Client: What surface of the target does this nanobody cover?

Consultant: A mostly helical face of 7,8-dihydroneopterin aldolase from Spirochaetia, where charged side chains surround a hydrophobic patch. Every structure and binding effect we discuss is computed, not measured.

Client: Here is the target: MASEKHKTSAKQKPAKPGNAASSDEIFIKDILIRCIVGIHPEEREKKQDVLVSLMLEGDFREAARTDDISYAINYSTLKKKVIEFVEASAFNLVETLAEKIADLCLDEPKVRRVQVWLEKPTALRFARTVGVHITRP

And the starting nanobody: QVQLQESGGGLVQSGGSLRLSCAASRNIRDFFHMGWYRQAPGNQRELVASIYRDGDTNYVDSVKGRFTISRDIAENTVYLQMNSLNPEDTAVYYCKGLLFSPTDLYFYWGKGTQVTVSS

This is the structural model for those sequences.
Amino acid sequence: MASEKHKTSAKQKPAKPGNAASSDEIFIKDILIRCIVGIHPEEREKKQDVLVSLMLEGDFREAARTDDISYAINYSTLKKKVIEFVEASAFNLVETLAEKIADLCLDEPKVRRVQVWLEKPTALRFARTVGVHITRP
Amino acid sequence: QVQLQESGGGLVQSGGSLRLSCAASRNIRDFFHMGWYRQAPGNQRELVASIYRDGDTNYVDSVKGRFTISRDIAENTVYLQMNSLNPEDTAVYYCKGLLFSPTDLYFYWGKGTQVTVSS
């Protein structure tokens, strides 16, 4: 019961829990995809393994309150889009590929912010992996 | 360059039917994903129905059993058959296409078509 609370006239944004500052997150970790990426001649000719991890930021309170999928981020559909896009892509730079993955994630209306990790686990000798991490917006 | 044009909107009484068309200026098999979205006044644009290149479809729960997305590759057209319409379906309906290339990703939107369902 929240009637008549906050009879405030403050011009500043009140510090209320769960306000528009919600930053709930869904992770999809280590999506394994094969694609062309990189500038070296072998990389231009042969698909390599990449790992894509995503953090999708939104406000999940209405979905949780209602238990209704219509209020939730459809991360299964988004994962399908990301896999299909990456598999068909042939960017020179991992930075560019990561940027476009972020664009695709932000196209989902309930995704407010995304973090993308894009890794080339076999690209460097004597390293476990190499990659980029971006946040958008 | 790529254009999507919706048609088939209009005014219909509750319980009625409409069929929306989205004509594309290029081969629709080139799109990874095409879909219908709608936006009522004061609301965010929401997915209604979509179809992937492989033919898989997806629907929002509120339209399942009433709406059907389909396509005619020869006519470069995606359809939304809307049956058992009710006033809550009133919105501007937009066609969207998602096209992947090896070097970029493209979002295309139509201009929208108004659907109004009277009681």
């Amino acid at each position: 019961m929240a009637s008549e609370k906050h009879k405030t006239s403050a011009k500043q944004k009140p510090a209320k829990p769960g306000n528009a500052a919600s930053s709930d997150e869904i992770f999809i970790k280590d999506i394994l995809i094969r694609c062309i990426v990189g500038i070296h001649p072998e990389e231009r000719e042969k698909k390599q393994d990449v790992l894509v991890s995503l953090m999708l930021e939104g406000d999940f309170r209405e979905a949780a309150r209602t238990d209704d999928i219509s209020y939730a981020i459809n991360y299964s559909t988004l994962k399908k889009k990301v896999i299909e896009f990456v598999e068909a892509s042939a960017f020179n730079l991992v930075e560019t590929l990561a940027e476009k993955i972020a664009d695709l994630c932000l196209d989902e209306p309930k995704v407010r912010r995304v973090q993308v990790w894009l890794e080339k686990p076999t690209a460097l000798r004597f390293a476990r992996t190499v990659g980029v991490h971006i946040t958008r917006p | 360059q790529v254009q999507l044009q919706e048609s088939g909107g209009g005014l219909v009484q509750s319980g009625g039917s409409l069929r929306l068309s989205c004509a594309a200026s290029r081969n629709i098999r080139d799109f990874f994903h095409m879909g219908w979205y709608r936006q009522a006044p004061g609301n965010q644009r929401e997915l209604v129905a979509s179809i992937y290149r492989d033919g898989d479809t997806n629907y929002v729960d509120s339209v399942k059993g009433r709406f059907t997305i389909s396509r005619d590759i020869a006519e470069n057209t995606v359809y939304l058959q809307m049956n058992s319409l009710n006033p809550e379906d009133t919105a501007v309906y937009y066609c969207k296409g998602l096209l992947f290339s090896p070097t970029d990703l493209y979002f295309y939107w139509g201009k929208g078509t108004q659907v109004t369902v009277s009681s």

Numbering is sequential along each chain, with no antibody scheme. How do they meet?

Consultant: The binder's CDR3 lays L98, F100, L105 and F107 over the patch at target F85 and L104. Binder D54 and D56 pair with target K80, binder K96 with target D107, and binder D104 with target K100. Each step edits the best binder so far, the template.

Client: Is complex formation favoured by F32→Y, F100→L, P102→R and F107→Y together?

Consultant: Strongly disfavoured, in the prediction. In the template, CDR1's F32 touches target K81 and E84, F100 and F107 cover the patch, and P102 makes a backbone hydrogen bond with target A90. The variant has no reliable placement, and no single edit can be blamed.

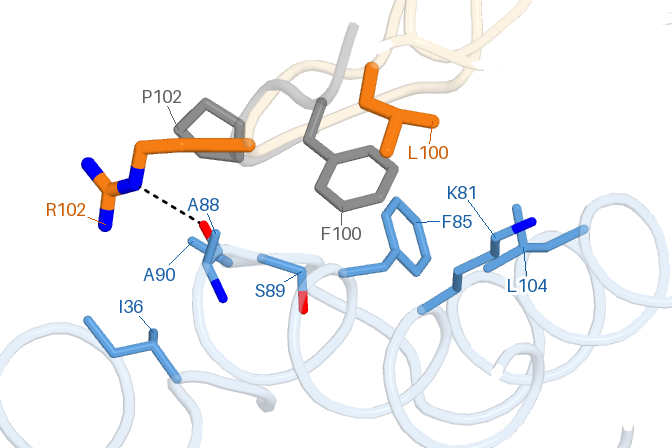
P102→R and F100→L near target F85, A90 and L104, with old side chains gray, new ones orange and target residues blue. Each close-up shows one of several predicted models, with close polar atoms joined by dashes; the text follows the consensus of the predictions, so the two can differ.

Client: Are L98→F and P102→Y predicted to strengthen or weaken binding?

Consultant: To weaken it greatly. Rings replace the leucine on target L104 and the proline beside target A90. Crowding is plausible, but the docking is too uncertain to show it.

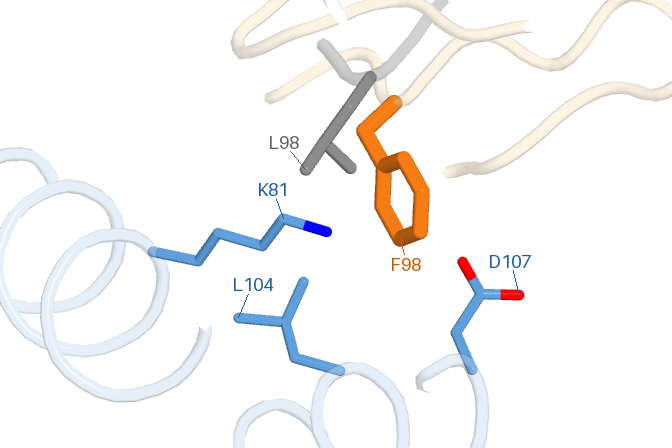
L98→F near target K81, L104 and D107.

Client: Does F107→W undermine what the template does well?

Consultant: Yes, severely, as modelled. Binder F107 rests on target L104 and D107. With the larger indole, this design finds no dependable arrangement.

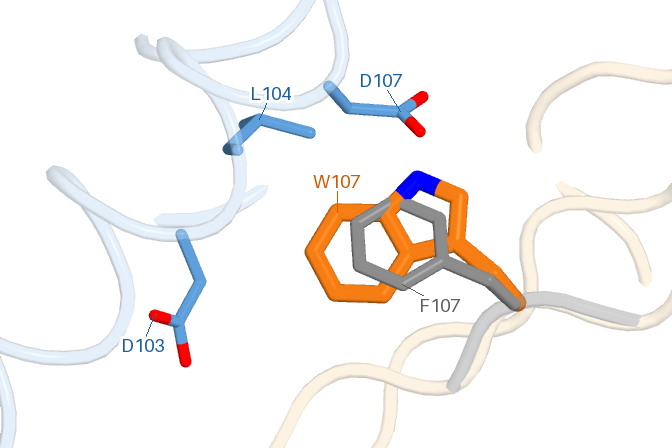
F107→W laid onto the template's pose, near target D103, L104 and D107.

Client: Does Y52→L with F100→I outperform the template?

Consultant: No, predicted binding is on par. CDR2's residue 52 moves from target K80 to K81, and I100 keeps target E84 and F85. The binder shifts, and its residues 98, 100 and 107 all leave target L104. The contacts don't explain why that costs so little. The template stays.

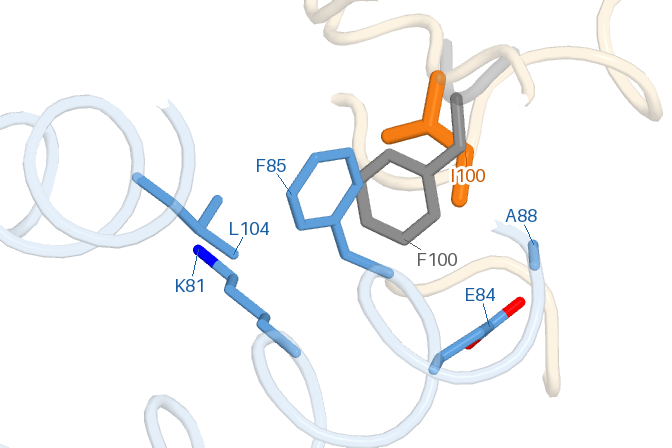
F100→I near target E84, F85 and L104.

Client: Is complex formation favoured or disfavoured by P102→W?

Consultant: Heavily disfavoured, by computation, with no trustworthy docking. Proline restricts the backbone, so it may hold CDR3 in shape for the hydrogen bond to target A90. That would also fit the arginine and tyrosine variants.

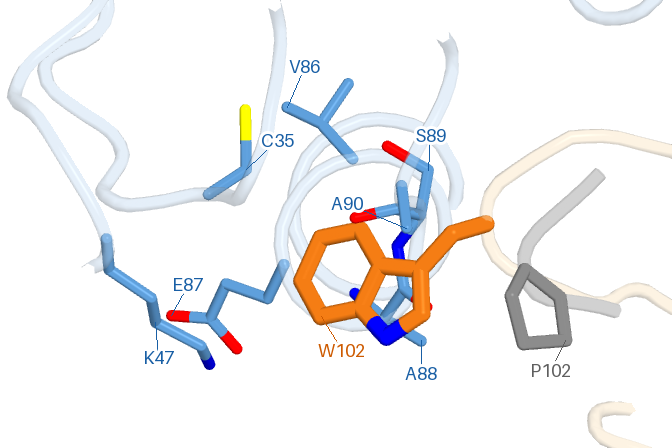
P102→W laid onto the template's pose, near target A88, S89 and A90.

Client: Should L98→F alone strengthen or weaken binding?

Consultant: It is predicted to weaken it sharply, even with P102 intact. No clear bound position emerges. The space against target L104 probably suits leucine better than a broad, rigid ring.

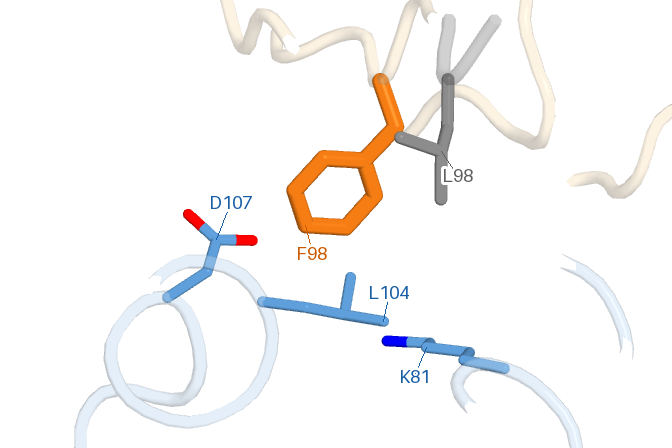
L98→F beside target K81, L104 and D107.

Client: Does L105→I undermine the template?

Consultant: No, it builds on it in the prediction, and I105 is carried forward. Both isomers touch target F85, K100 and L104. Branching nearer the backbone may fit better here, though the unchanged contacts don't explain the gain.

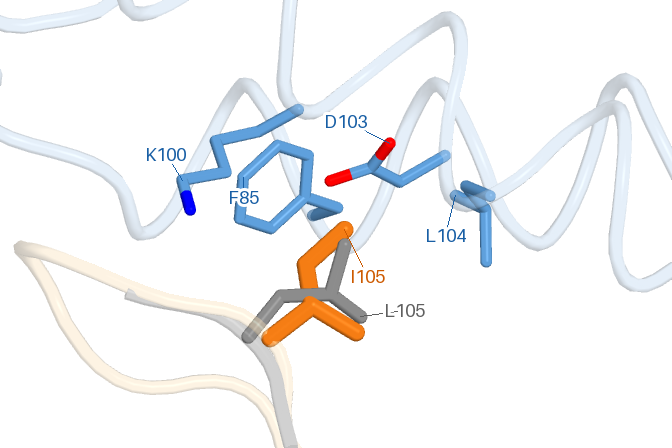
L105→I near target F85, K100 and L104.

Client: Does R53→W with D104→H outperform this new template?

Consultant: No, it is computed to fall far short, with no credible placement. The edits remove the charges behind two salt bridges, from CDR2's R53 to target E84 and from binder D104 to target K100. Either loss could matter.

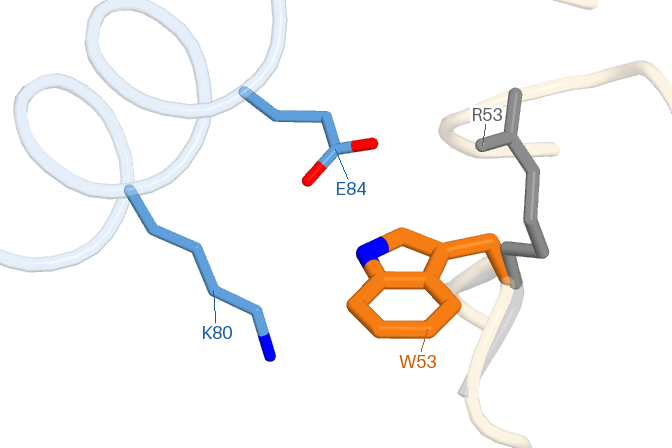
R53→W laid onto the template's pose, near target K80 and E84.

Client: Is formation favoured by F107→W now that I105 is present?

Consultant: Disfavoured, the prediction says. Tryptophan keeps target L104 and D107, reaches target D103 and hydrogen-bonds to D107. Those added contacts don't account for the decline, and the edit is dropped.

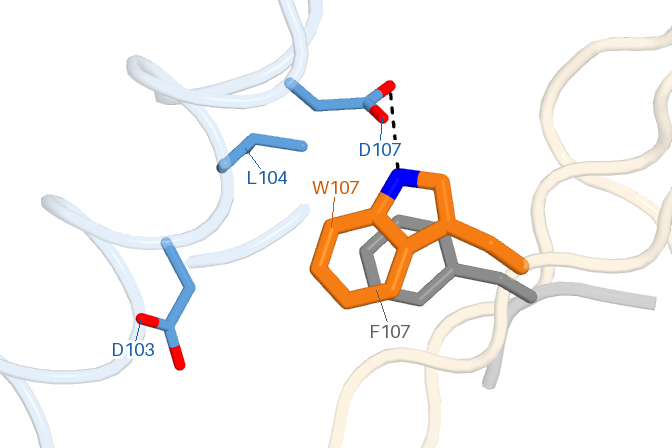
F107→W near target D103, L104 and D107.

Client: Is H33→E predicted to strengthen or weaken binding?

Consultant: To strengthen it, so it joins the template. In CDR1, histidine simply leans on target K81, whereas glutamate forms a salt bridge with it, the likely source of the gain. Meanwhile binder Y52 moves from target K80 to T77, binder F107 trades target L104 for D103, and binder D56 loses its bridge to K80.

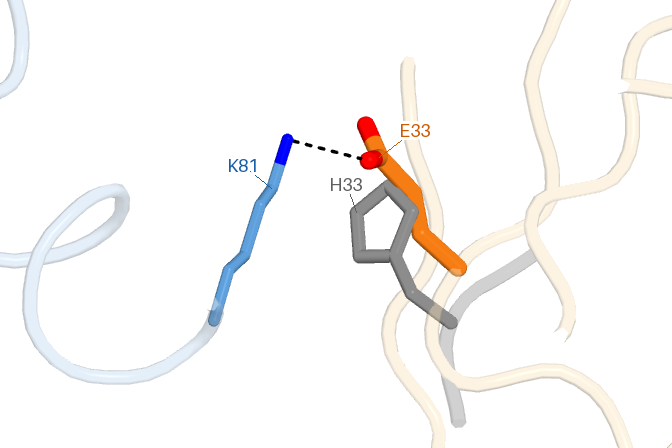
H33→E beside target K81.

Client: Do E33→R, L98→A, F100→L and F107→H undermine that?

Consultant: Yes, predicted binding falls steeply, and the placement is unreliable. Arginine puts a positive charge where glutamate pairs with target K81, while the other edits cut hydrophobic surface in CDR3. All are plausible causes.

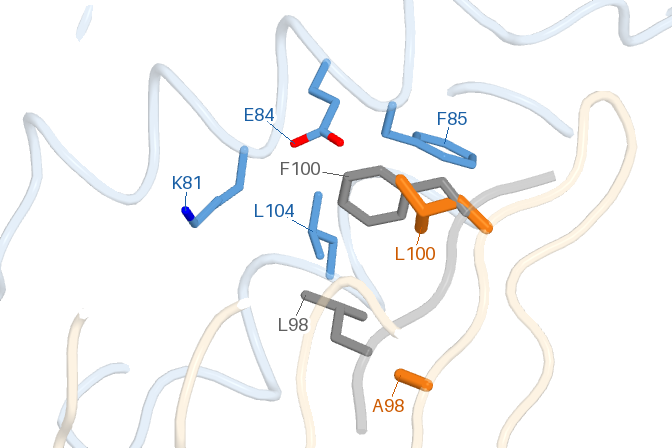
F100→L and L98→A near target K81, E84, F85 and L104.

Client: Would F107→Y outperform the template?

Consultant: No, it is expected to underperform. Tyrosine keeps target D107 but loses D103, and the binder shifts, taking its L98 off target L104. Perhaps the added hydroxyl is hard to accommodate.

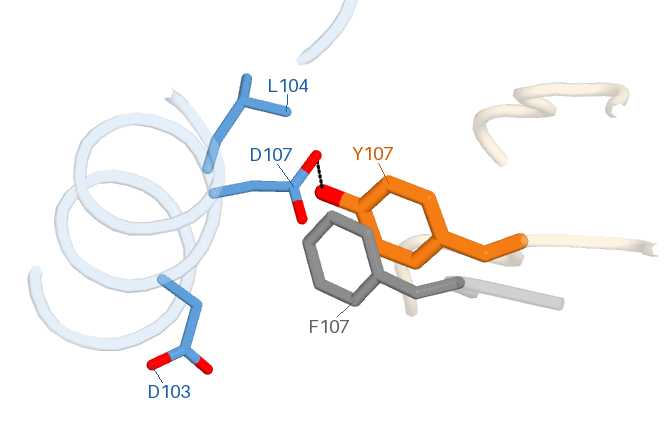
F107→Y near target D103, L104 and D107.

Client: Is formation favoured by F32→V, I105→L, F107→W and Y108→I?

Consultant: Favoured, as computed, and all four enter the template. V32 keeps target K81 and E84, L105 adds target D103, and W107 adds target L104 and a hydrogen bond to D107. CDR3's residue 108 makes no lasting contact either way. The binder shifts: its D61 escapes the like charge of target D68, but its E33 nears target D107 and its L98 leaves target K81 and L104. Tryptophan alone fares worse, so context seems to matter, and no edit earns individual credit.

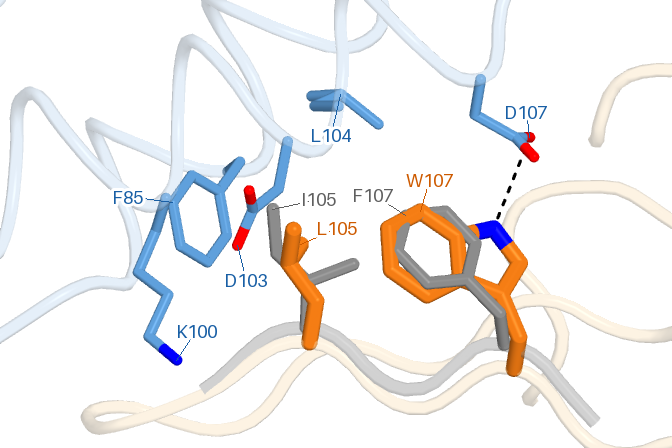
I105→L and F107→W near target F85, D103, L104 and D107.

Client: Are Y52→Q and W107→F predicted to strengthen or weaken binding?

Consultant: To strengthen it, and both are kept. Binder Y52 touches target T77, K80 and K81 and hydrogen-bonds to E84; glutamine keeps only T77. F107 keeps only its packing against target D107. Elsewhere, binder F100 gains target K81, and framework D61 bonds to target S70 while nearing D68 again. Binder D56 loses a bridge to target K80. These mixed changes don't clearly explain the gain.

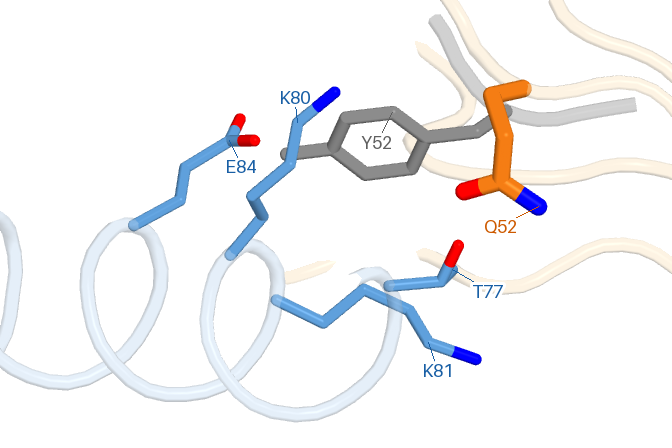
Y52→Q near target T77, K80, K81 and E84.

Client: Do R53→K, F100→Y, S101→E and L105→Y undermine the template?

Consultant: Yes, badly, in the prediction. K53 only grazes target E84, losing arginine's salt bridge, and CDR3's residue 101 hardly reaches target F85 either way. Y100 hydrogen-bonds to the backbone of target K81, and Y105 to target D107 and the backbone of D103 and L104. The binder shifts, losing framework contacts with target P109 and S70. The new bonds may not repay those losses and the cost of burying hydroxyls.

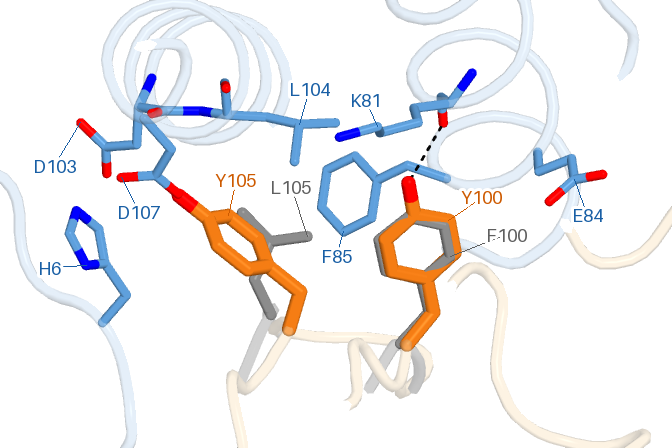
L105→Y and F100→Y near target K81, F85, D103, L104 and D107.

Client: Does F100→E with F107→H outperform the template?

Consultant: No, modelled binding is far poorer, with no convincing docking. Binder F100 spans target K81, E84, F85 and L104, so glutamate would probably bury a charge beside another acid. Replacing the phenyl ring against target D107 may contribute too.

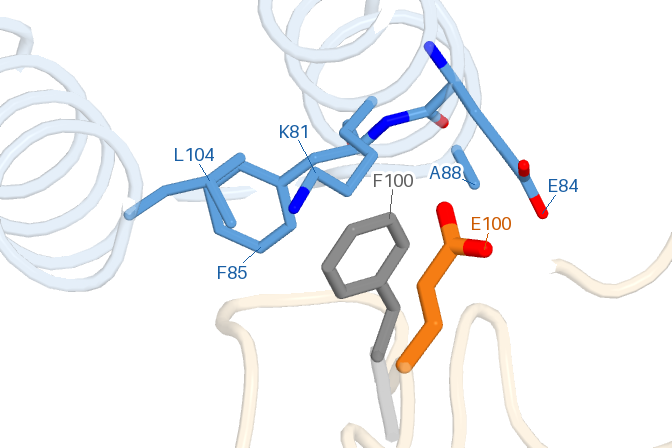
F100→E laid onto the template's pose, near target K81, E84, F85 and L104.

Client: Is formation favoured or disfavoured by Y59→G?

Consultant: Neither; the prediction is about the same. This CDR2 position only brushes target S70 before and after, and binder D61 loses its bond to S70 at little apparent cost. The template stays.

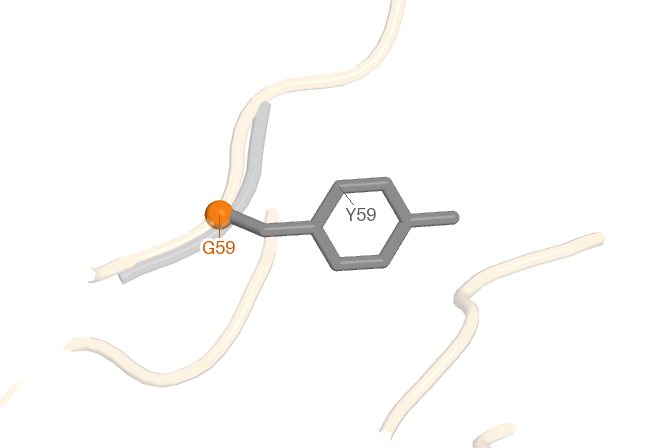
Y59→G, with no target residue close enough to draw.

Client: Which design is best overall?

Consultant: The one carrying F32→V, H33→E, Y52→Q and Y108→I, with a confidently modelled interface and predicted binding far better than the start: QVQLQESGGGLVQSGGSLRLSCAASRNIRDFVEMGWYRQAPGNQRELVASIQRDGDTNYVDSVKGRFTISRDIAENTVYLQMNSLNPEDTAVYYCKGLLFSPTDLYFIWGKGTQVTVSS

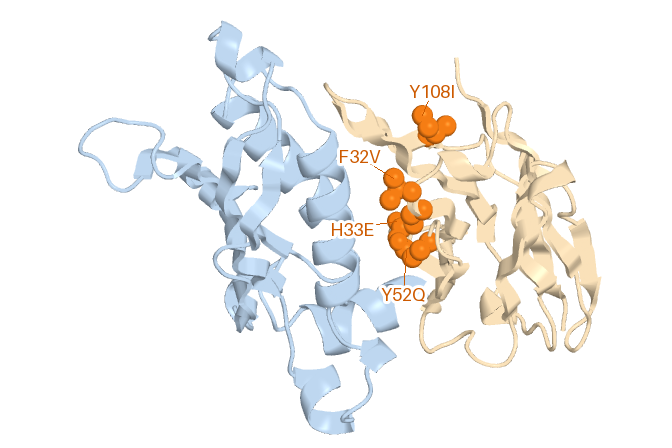
The final complex, target pale blue and binder pale orange, with side chains that differ from the start as orange spheres.

Client: What does this target want from a binder?

Consultant: The predictions favour a hydrophobic CDR3 over target F85 and L104: leucine at 98, phenylalanine at 100 (isoleucine keeps pace in one pairing), and leucine or isoleucine at 105. They favour proline at 102 beside target A90 and phenylalanine at 107, where tryptophan appears in a gain only alongside other edits.

Around the patch they favour opposite charges, most clearly binder E33 against target K81. The best design also pairs binder R53, D54, K96 and D104 with target E84, K80, D107 and K100 respectively, though no step isolates those. They argue against large rings at binder 98 or 102, polar or charged replacements over the patch, and assuming that more contacts make a better design.